The starting design is a 125-residue nanobody that rests its CDR2 and CDR3 loops, with some framework support, against the S4 domain-containing protein YaaA from Bacilli. All structures and binding effects described here are computed rather than measured.

Target sequence: MADTVKINSEYVTLGQFLQMVDVVSTGGMAKAFLSEHPIYINGEQDNRRGRKLRNGDIVLIPGKGKLKIEQD

Starting design: EVQLLESGGGEVQPGGSLRLSCAASGFIFSERVMSWYRQAPGKQREWVSTIFTDGTANYAESVKGRFTISRDNAKNTLYLQMSSLRAEDTAVYYCAKIRLGPGPSGGYSILPDYWGQGTLVTVKP

Modelled complex:
Amino acid sequence: MADTVKINSEYVTLGQFLQMVDVVSTGGMAKAFLSEHPIYINGEQDNRRGRKLRNGDIVLIPGKGKLKIEQD
Amino acid sequence: EVQLLESGGGEVQPGGSLRLSCAASGFIFSERVMSWYRQAPGKQREWVSTIFTDGTANYAESVKGRFTISRDNAKNTLYLQMSSLRAEDTAVYYCAKIRLGPGPSGGYSILPDYWGQGTLVTVKP
Repeated sequence: MADTVKINSEYVTLGQFLQMVDVVSTGGMAKAFLSEHPIYINGEQDNRRGRKLRNGDIVLIPGKGKLKIEQD
Repeated sequence: EVQLLESGGGEVQPGGSLRLSCAASGFIFSERVMSWYRQAPGKQREWVSTIFTDGTANYAESVKGRFTISRDNAKNTLYLQMSSLRAEDTAVYYCAKIRLGPGPSGGYSILPDYWGQGTLVTVKP
């Protein structure tokens, strides 16, 4: 089962998302993490820090598992 | 002790502009996500904007294109530049320090953990 991540906005970027789920503490560390770890969004690898994540997207982070985006 | 002090509120005409400031202390400002919220009379506090540590920002749909959040890490200060103000923007505006991570129900969300006292913005009819 995927844990949910609630967002207030229409989307968050992948870099913002990594801060939200406590994978990195700063935006600078998001860049380093993304250079070292494959991220899958809806089953396709996409490591772009600026990738927009919207309601219903499922993000797989190695070591963290699947997380589902829900807009409030 | 975390302290957040908003300022810059006041009365303005419709279409006018104001810049709100929030002086922060008691934490490492440059490492924290910050937000503005507002509360109109008789309504619940609502999210306005969030600025992340890399300077990127997200906005509520109702303020997109009119409001700009920014930060000055050297001065430990958060800003909200408001333009094209409307009567519905009348509210007390609050600066919030954001805690990111697991919420009480096991999910993740943006969670304000400290608030300022607020600064009143009144847009005259």

Residues are numbered sequentially along each chain. In CDR2, Phe52 lies against target Gln16 and Met20, Thr53 hydrogen-bonds to target Gln19, and Thr56 and Asn58 to target Gln16. In CDR3, Leu100 and Ile110 cover target Met20, while Tyr108 pairs its backbone with a target strand. Framework Trp47 rests on target Asn8 and Ser9.

## Mutant 1: F52Q and Y108F

Phe52 contacts target Gln16 and Met20. Tyr108 pairs with the backbone of target Thr4 and Lys6, leans on target Val5 and Val21, and hydrogen-bonds to target Lys64. Under F52Q and Y108F, predicted affinity goes down, and the starting design is kept. No reliable pose emerges, so contacts cannot show whether the lost ring or the lost hydroxyl matters more.

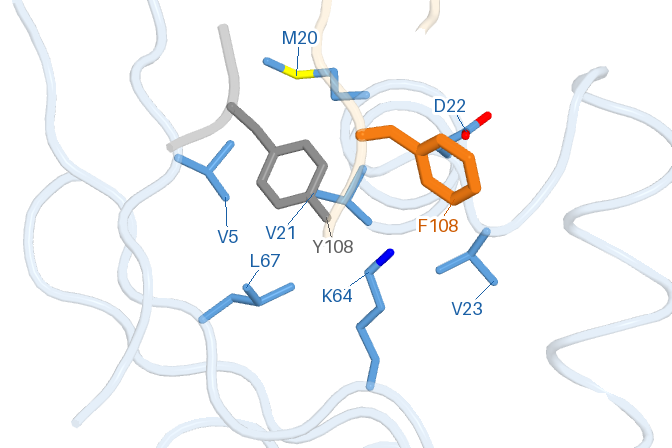
Y108F overlaid on the earlier pose near target Val5, Val21 and Lys64, with the old side chain gray, the new one orange and target residues blue. Dashes in these pictures mark polar contacts in a single prediction; the text follows the consensus of the predictions, so the two can differ.

## Mutant 2: F52L and Y108W

Leucine replaces the ring over target Met20, and tryptophan enlarges the one beside target Val5 and Val21. The binder ends up binding worse in the prediction, with no dependable placement. Both positions stay hydrophobic, which suggests that hydrophobicity alone is insufficient.

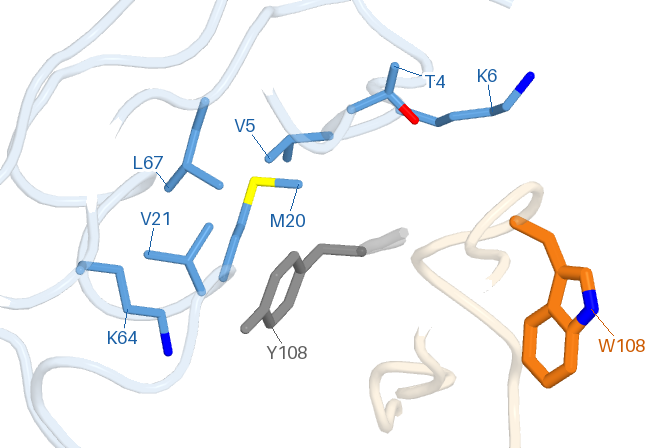
Y108W overlaid on the earlier pose near target Val5, Val21 and Lys64.

## Mutant 3: T53D and T56N

Thr53 hydrogen-bonds to target Gln19 and the backbone of target Gly27, and Thr56 to target Gln16. Their replacement is a predicted regression from the best design so far. The pose is uncertain, but aspartate and asparagine may fail to reproduce the geometry of the threonine hydroxyls.

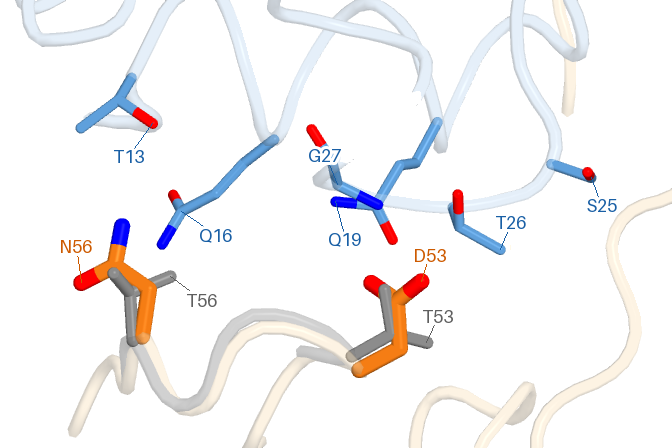
T53D and T56N overlaid near target Gln16, Gln19 and Gly27.

## Mutant 4: T56H and Y108E

Histidine replaces the threonine bonded to target Gln16, and glutamate the tyrosine on target Val5 and Val21. The pair is likely a setback for modelled binding. A charge beside valines could be costly, although no trustworthy structure confirms this.

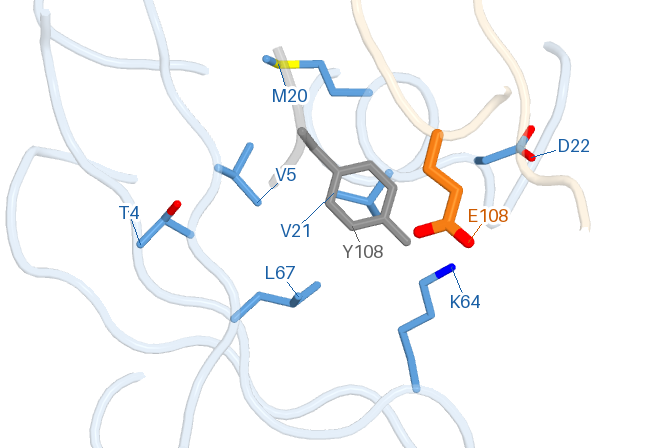
Y108E overlaid near target Val5, Val21 and Asp22.

## Mutant 5: E31Q and Y108F

Glu31 in CDR1 only grazes target Ser25, while Tyr108 hydrogen-bonds to target Lys64. For this variant, computed affinity falls relative to the best design so far. The removed charge and hydroxyl are modest changes, and the unresolved pose leaves the decline unexplained.

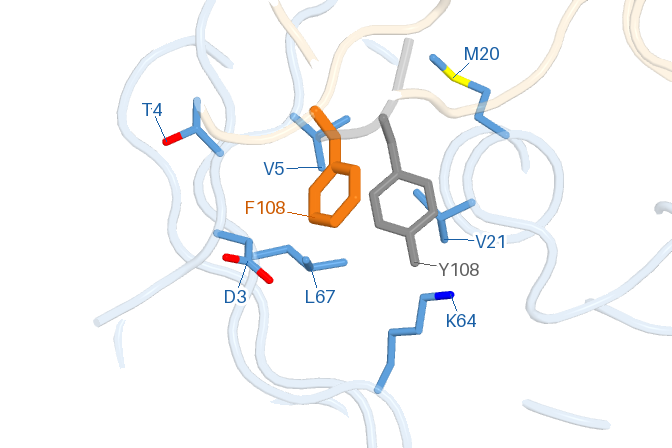
Y108F beside target Val5, Val21 and Lys64.

## Mutant 6: T53V and D54N

Valine removes the hydroxyl of Thr53, a partner of target Gln19, and asparagine neutralizes Asp54, which rests on target Gly27. In short, the prediction is for worse binding. Lost hydrogen bonding is a possible cause, but the binder cannot be placed with confidence.

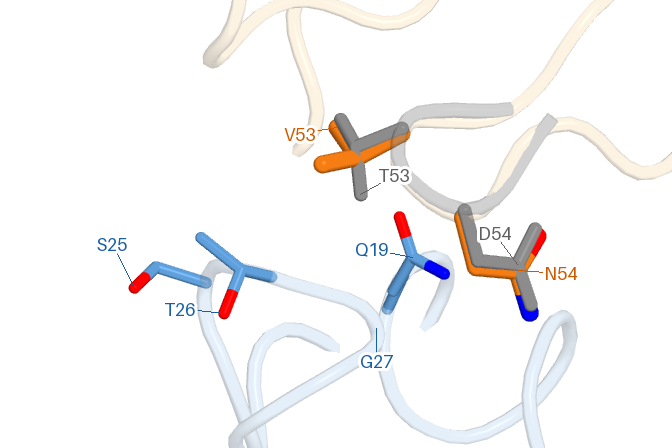
T53V and D54N overlaid near target Gln19, Ser25 and Gly27.

## Mutant 7: T53N and Y108P

Thr53 bonds to target Gln19 and Gly27, and Tyr108 to the target strand. Under T53N and Y108P, expected affinity goes down, and no clear pose results. Proline lacks a backbone amide hydrogen and may disrupt the strand pairing, though its effect is not isolated.

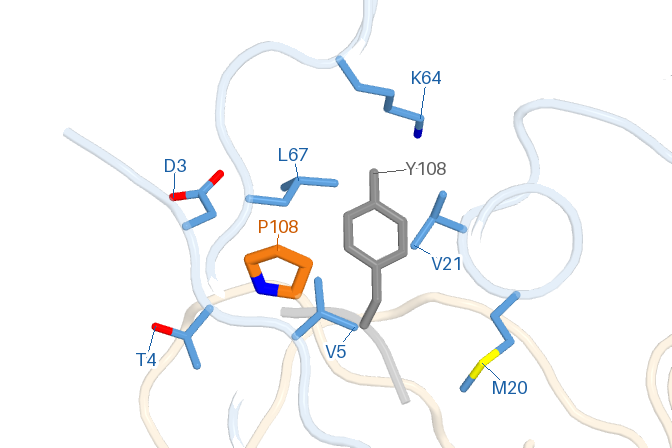
Y108P beside target Thr4, Val5 and Val21.

## Mutant 8: N58L and G107T

Asn58 touches target Ser9 and hydrogen-bonds to target Gln16, while Gly107 brushes target Thr4. With both replaced, the binder is predicted to bind about as well as before, and neither substitution is kept. Leu58 lies against target Ser9 and Gln16, and Thr107 against target Thr4 and Lys6. This packing may offset the lost hydrogen bond and the withdrawal of Leu100 from target Met20.

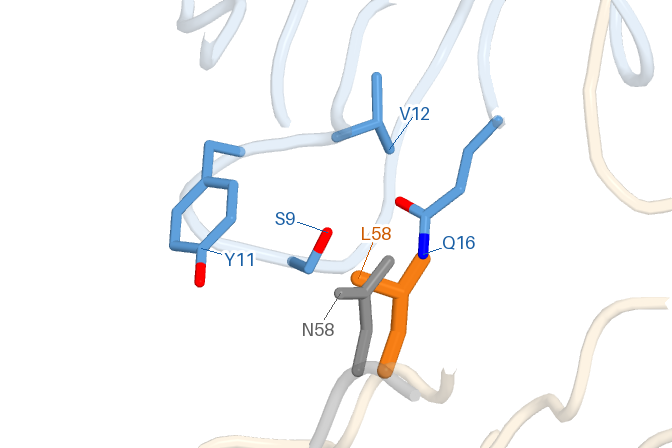
N58L beside target Ser9, Val12 and Gln16.

## Mutant 9: F52L and D54R

Leucine replaces Phe52 over target Gln16 and Met20, and arginine reverses the charge of Asp54 beside target Gly27. The computed result is a regression from the best design so far. Without a credible pose, crowding by the long arginine remains only a conjecture.

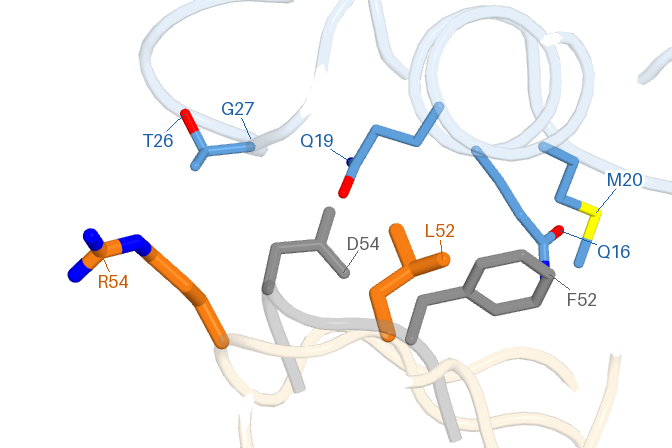
F52L and D54R beside target Gln16, Met20 and Gly27.

## Mutant 10: T56V and Y108E

Thr56 loses the hydroxyl it offers target Gln16, and Tyr108, on target Val5 and Val21, again becomes glutamate. The prediction marks this as a likely setback, with the placement unsettled. Both mutants carrying Glu108 fare worse, which hints at a poor fit, but both also alter Thr56.

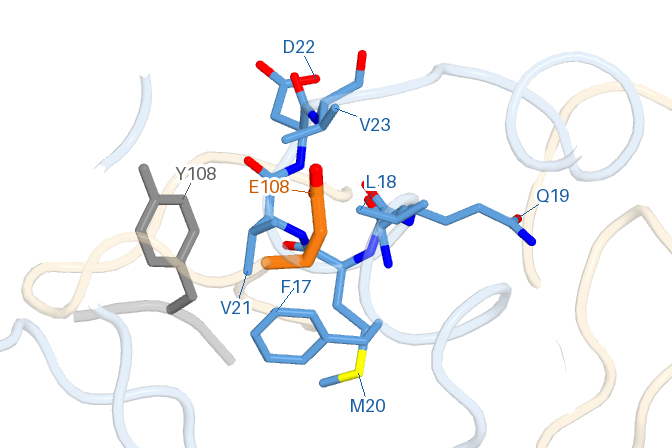
Y108E overlaid near target Met20, Val21 and Asp22.

## Mutant 11: F52V and N58L

Phe52 and Asn58, which both contact target Gln16, become aliphatic. Predicted affinity stays level, so the starting design remains the best design so far. Val52 reaches target Gln16, Gln19 and Met20, and Leu58 target Val12 and Gln16. Binder Val33 now meets target Met20, and binder Glu31 and Thr53 meet target Ser25. These gains may balance the lost contacts of Leu100 with target Met20 and Tyr108 with target Lys64.

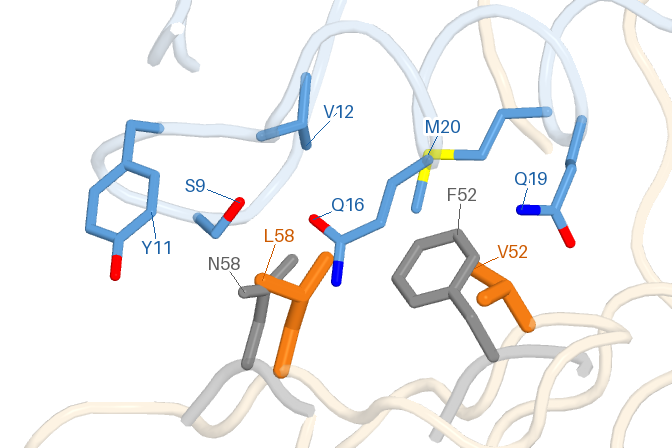
F52V and N58L beside target Val12, Gln16, Gln19 and Met20.

## Mutant 12: F52Y and D54A

Phe52, on target Gln16 and Met20, gains a hydroxyl, and Asp54, on target Gly27, loses its carboxylate. In brief, worse binding is expected. The modelled arrangement is too doubtful for contacts to explain why.

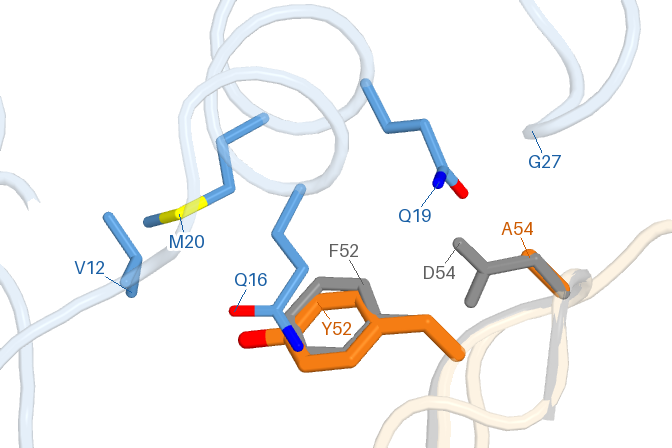
F52Y and D54A overlaid near target Gln16, Met20 and Gly27.

## Mutant 13: T53I and L100Y

Larger side chains replace Thr53, bonded to target Gln19 and Gly27, and Leu100, resting on target Gln19 and Met20. Under these substitutions, predicted affinity goes up, and both are carried forward.

Ile53 fits against target Gln19 and Ser25 and bonds to that glutamine through its backbone, while binder Asp54 gains hydrogen bonds to it as well. Tyr100 spans target Val5, Met20 and Val21. Fuller coverage of this hydrophobic patch and closer engagement of target Gln19 plausibly outweigh the contacts Tyr108 gives up with target Val5, Lys6 and Lys64. Neither substitution can be credited alone.

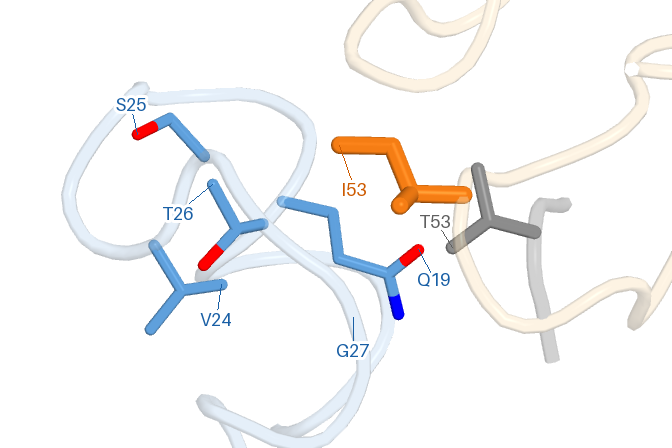
T53I beside target Gln19, Ser25, Thr26 and Gly27.

## Mutant 14: S109R and I110L

Ser109 has no persistent contact with the target, and Ile110 sits on target Met20. With arginine and leucine in their places, the binder ends up binding far better in the prediction, and this becomes the best design so far.

Arg109 lies along target Lys6, hydrogen-bonds to target Asn8 and forms a salt bridge with target Asp72. Leu110 keeps the contact with target Met20, although Phe52 loses its own, and Tyr108 regains its backbone bond to target Lys6. Arginine probably reaches partners that serine cannot, but the leucine may also help to seat the loop.

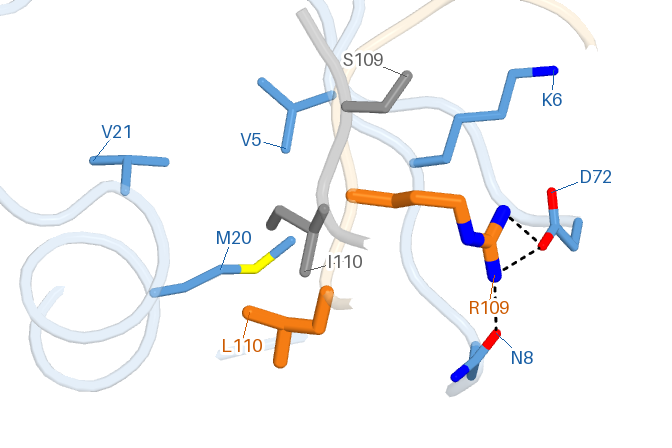
S109R and I110L beside target Lys6, Asn8, Met20 and Asp72.

## Mutant 15: Y100L and R109W

Tyr100, over target Val5, Met20 and Val21, reverts to leucine, and tryptophan replaces the arginine engaging target Lys6, Asn8 and Asp72. This is a large predicted regression from the best design so far. No reliable pose is found, but tryptophan cannot form the salt bridge, and leucine may cover less of the patch.

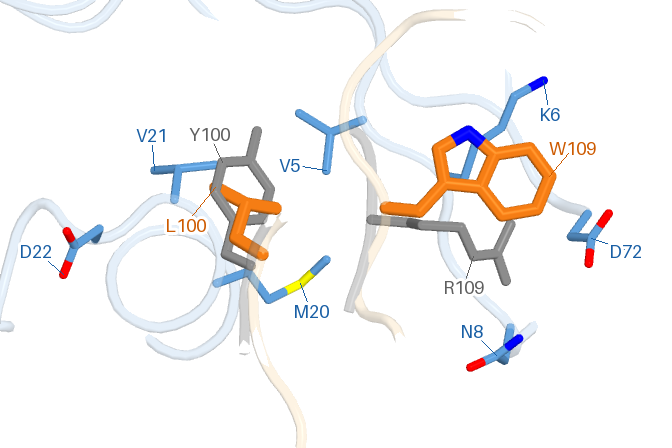
Y100L and R109W beside target Val5, Asn8, Met20 and Asp72.

## Mutant 16: Y108T and L110I

Tyr108 pairs with the backbone of target Thr4 and Lys6, and Leu110 touches target Met20. Replacing them is likely a setback for computed affinity. Thr108 bonds to target Asp3 instead, and Ile110 contacts target Val5 and Met20. Arg109 loses its bond to target Asn8, and Tyr100 leaves target Met20. The loop appears to shift, at a cost that new contacts, including a salt bridge from binder Arg32 to target Asp22, do not repay.

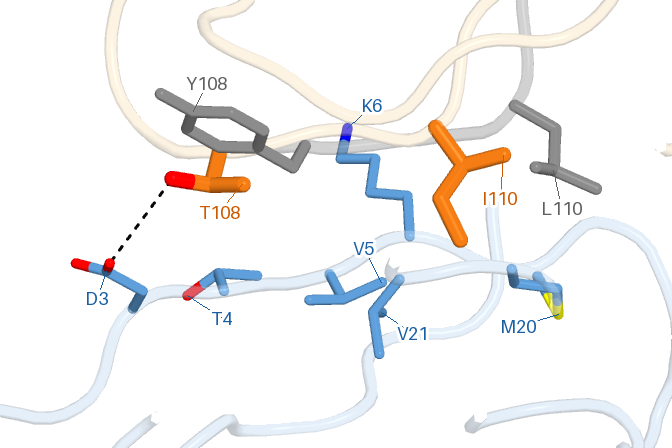
Y108T and L110I beside target Asp3, Thr4, Lys6 and Met20.

## Mutant 17: V33I and F52P

Val33 in CDR1 scarcely reaches target Gln19, while Phe52 now rests on target Gln16 and Gln19. For this variant, predicted affinity falls sharply relative to the best design so far. Proline may distort the CDR2 backbone, although the pose is indeterminate and the bulkier Ile33 could contribute.

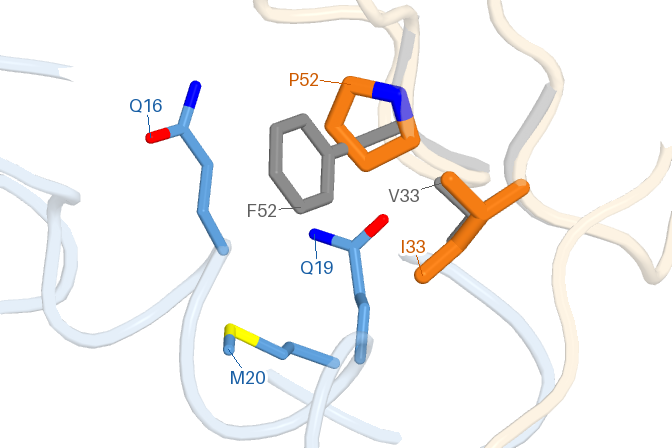
V33I and F52P overlaid near target Gln16, Gln19 and Met20.

## Mutant 18: F52S and G106E

Serine replaces the ring on target Gln16 and Gln19, and glutamate replaces Gly106, which skims target Lys6. In short, far worse binding is predicted. Lost packing or reduced CDR3 flexibility could be responsible, and there is no convincing pose to distinguish them.

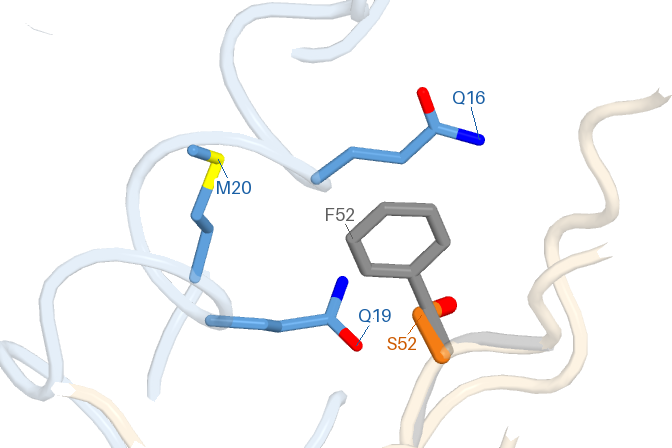
F52S overlaid near target Gln16, Gln19 and Met20.

## What the predictions favor

The best design overall is mutant 14, which carries T53I, L100Y, S109R and I110L. It is predicted to bind far better than the starting design, with moderate confidence in the modelled interface.

Final design: EVQLLESGGGEVQPGGSLRLSCAASGFIFSERVMSWYRQAPGKQREWVSTIFIDGTANYAESVKGRFTISRDNAKNTLYLQMSSLRAEDTAVYYCAKIRYGPGPSGGYRLLPDYWGQGTLVTVKP

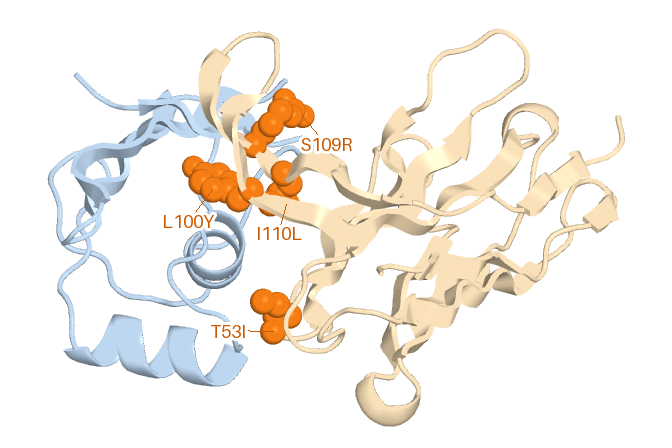
The final complex, with the target pale blue, the binder pale orange and the side chains changed by T53I, L100Y, S109R and I110L as orange spheres.

Because substitutions come in pairs, the preference at any single position is an inference. In CDR3, the predictions favor an aromatic residue at 100 over target Val5, Met20 and Val21, a long cationic side chain at 109 reaching target Asn8 and Asp72, and leucine at 110 on target Met20. They also favor keeping Tyr108, whose backbone pairs with the target strand; every mutant that replaces it fares worse.

In CDR2, the favored arrangement combines packing from Phe52 and Ile53 with hydrogen bonds from Asp54 to target Gln19 and from Thr56 and Asn58 to target Gln16. Framework Trp47 adds packing on target Asn8 and Ser9. Leucine at 58 is tolerated, as is valine at 52 alongside it. The predictions argue against the other replacements tried at 52, against disturbing Asp54 or Thr56, and against giving up Tyr100 and Arg109 together.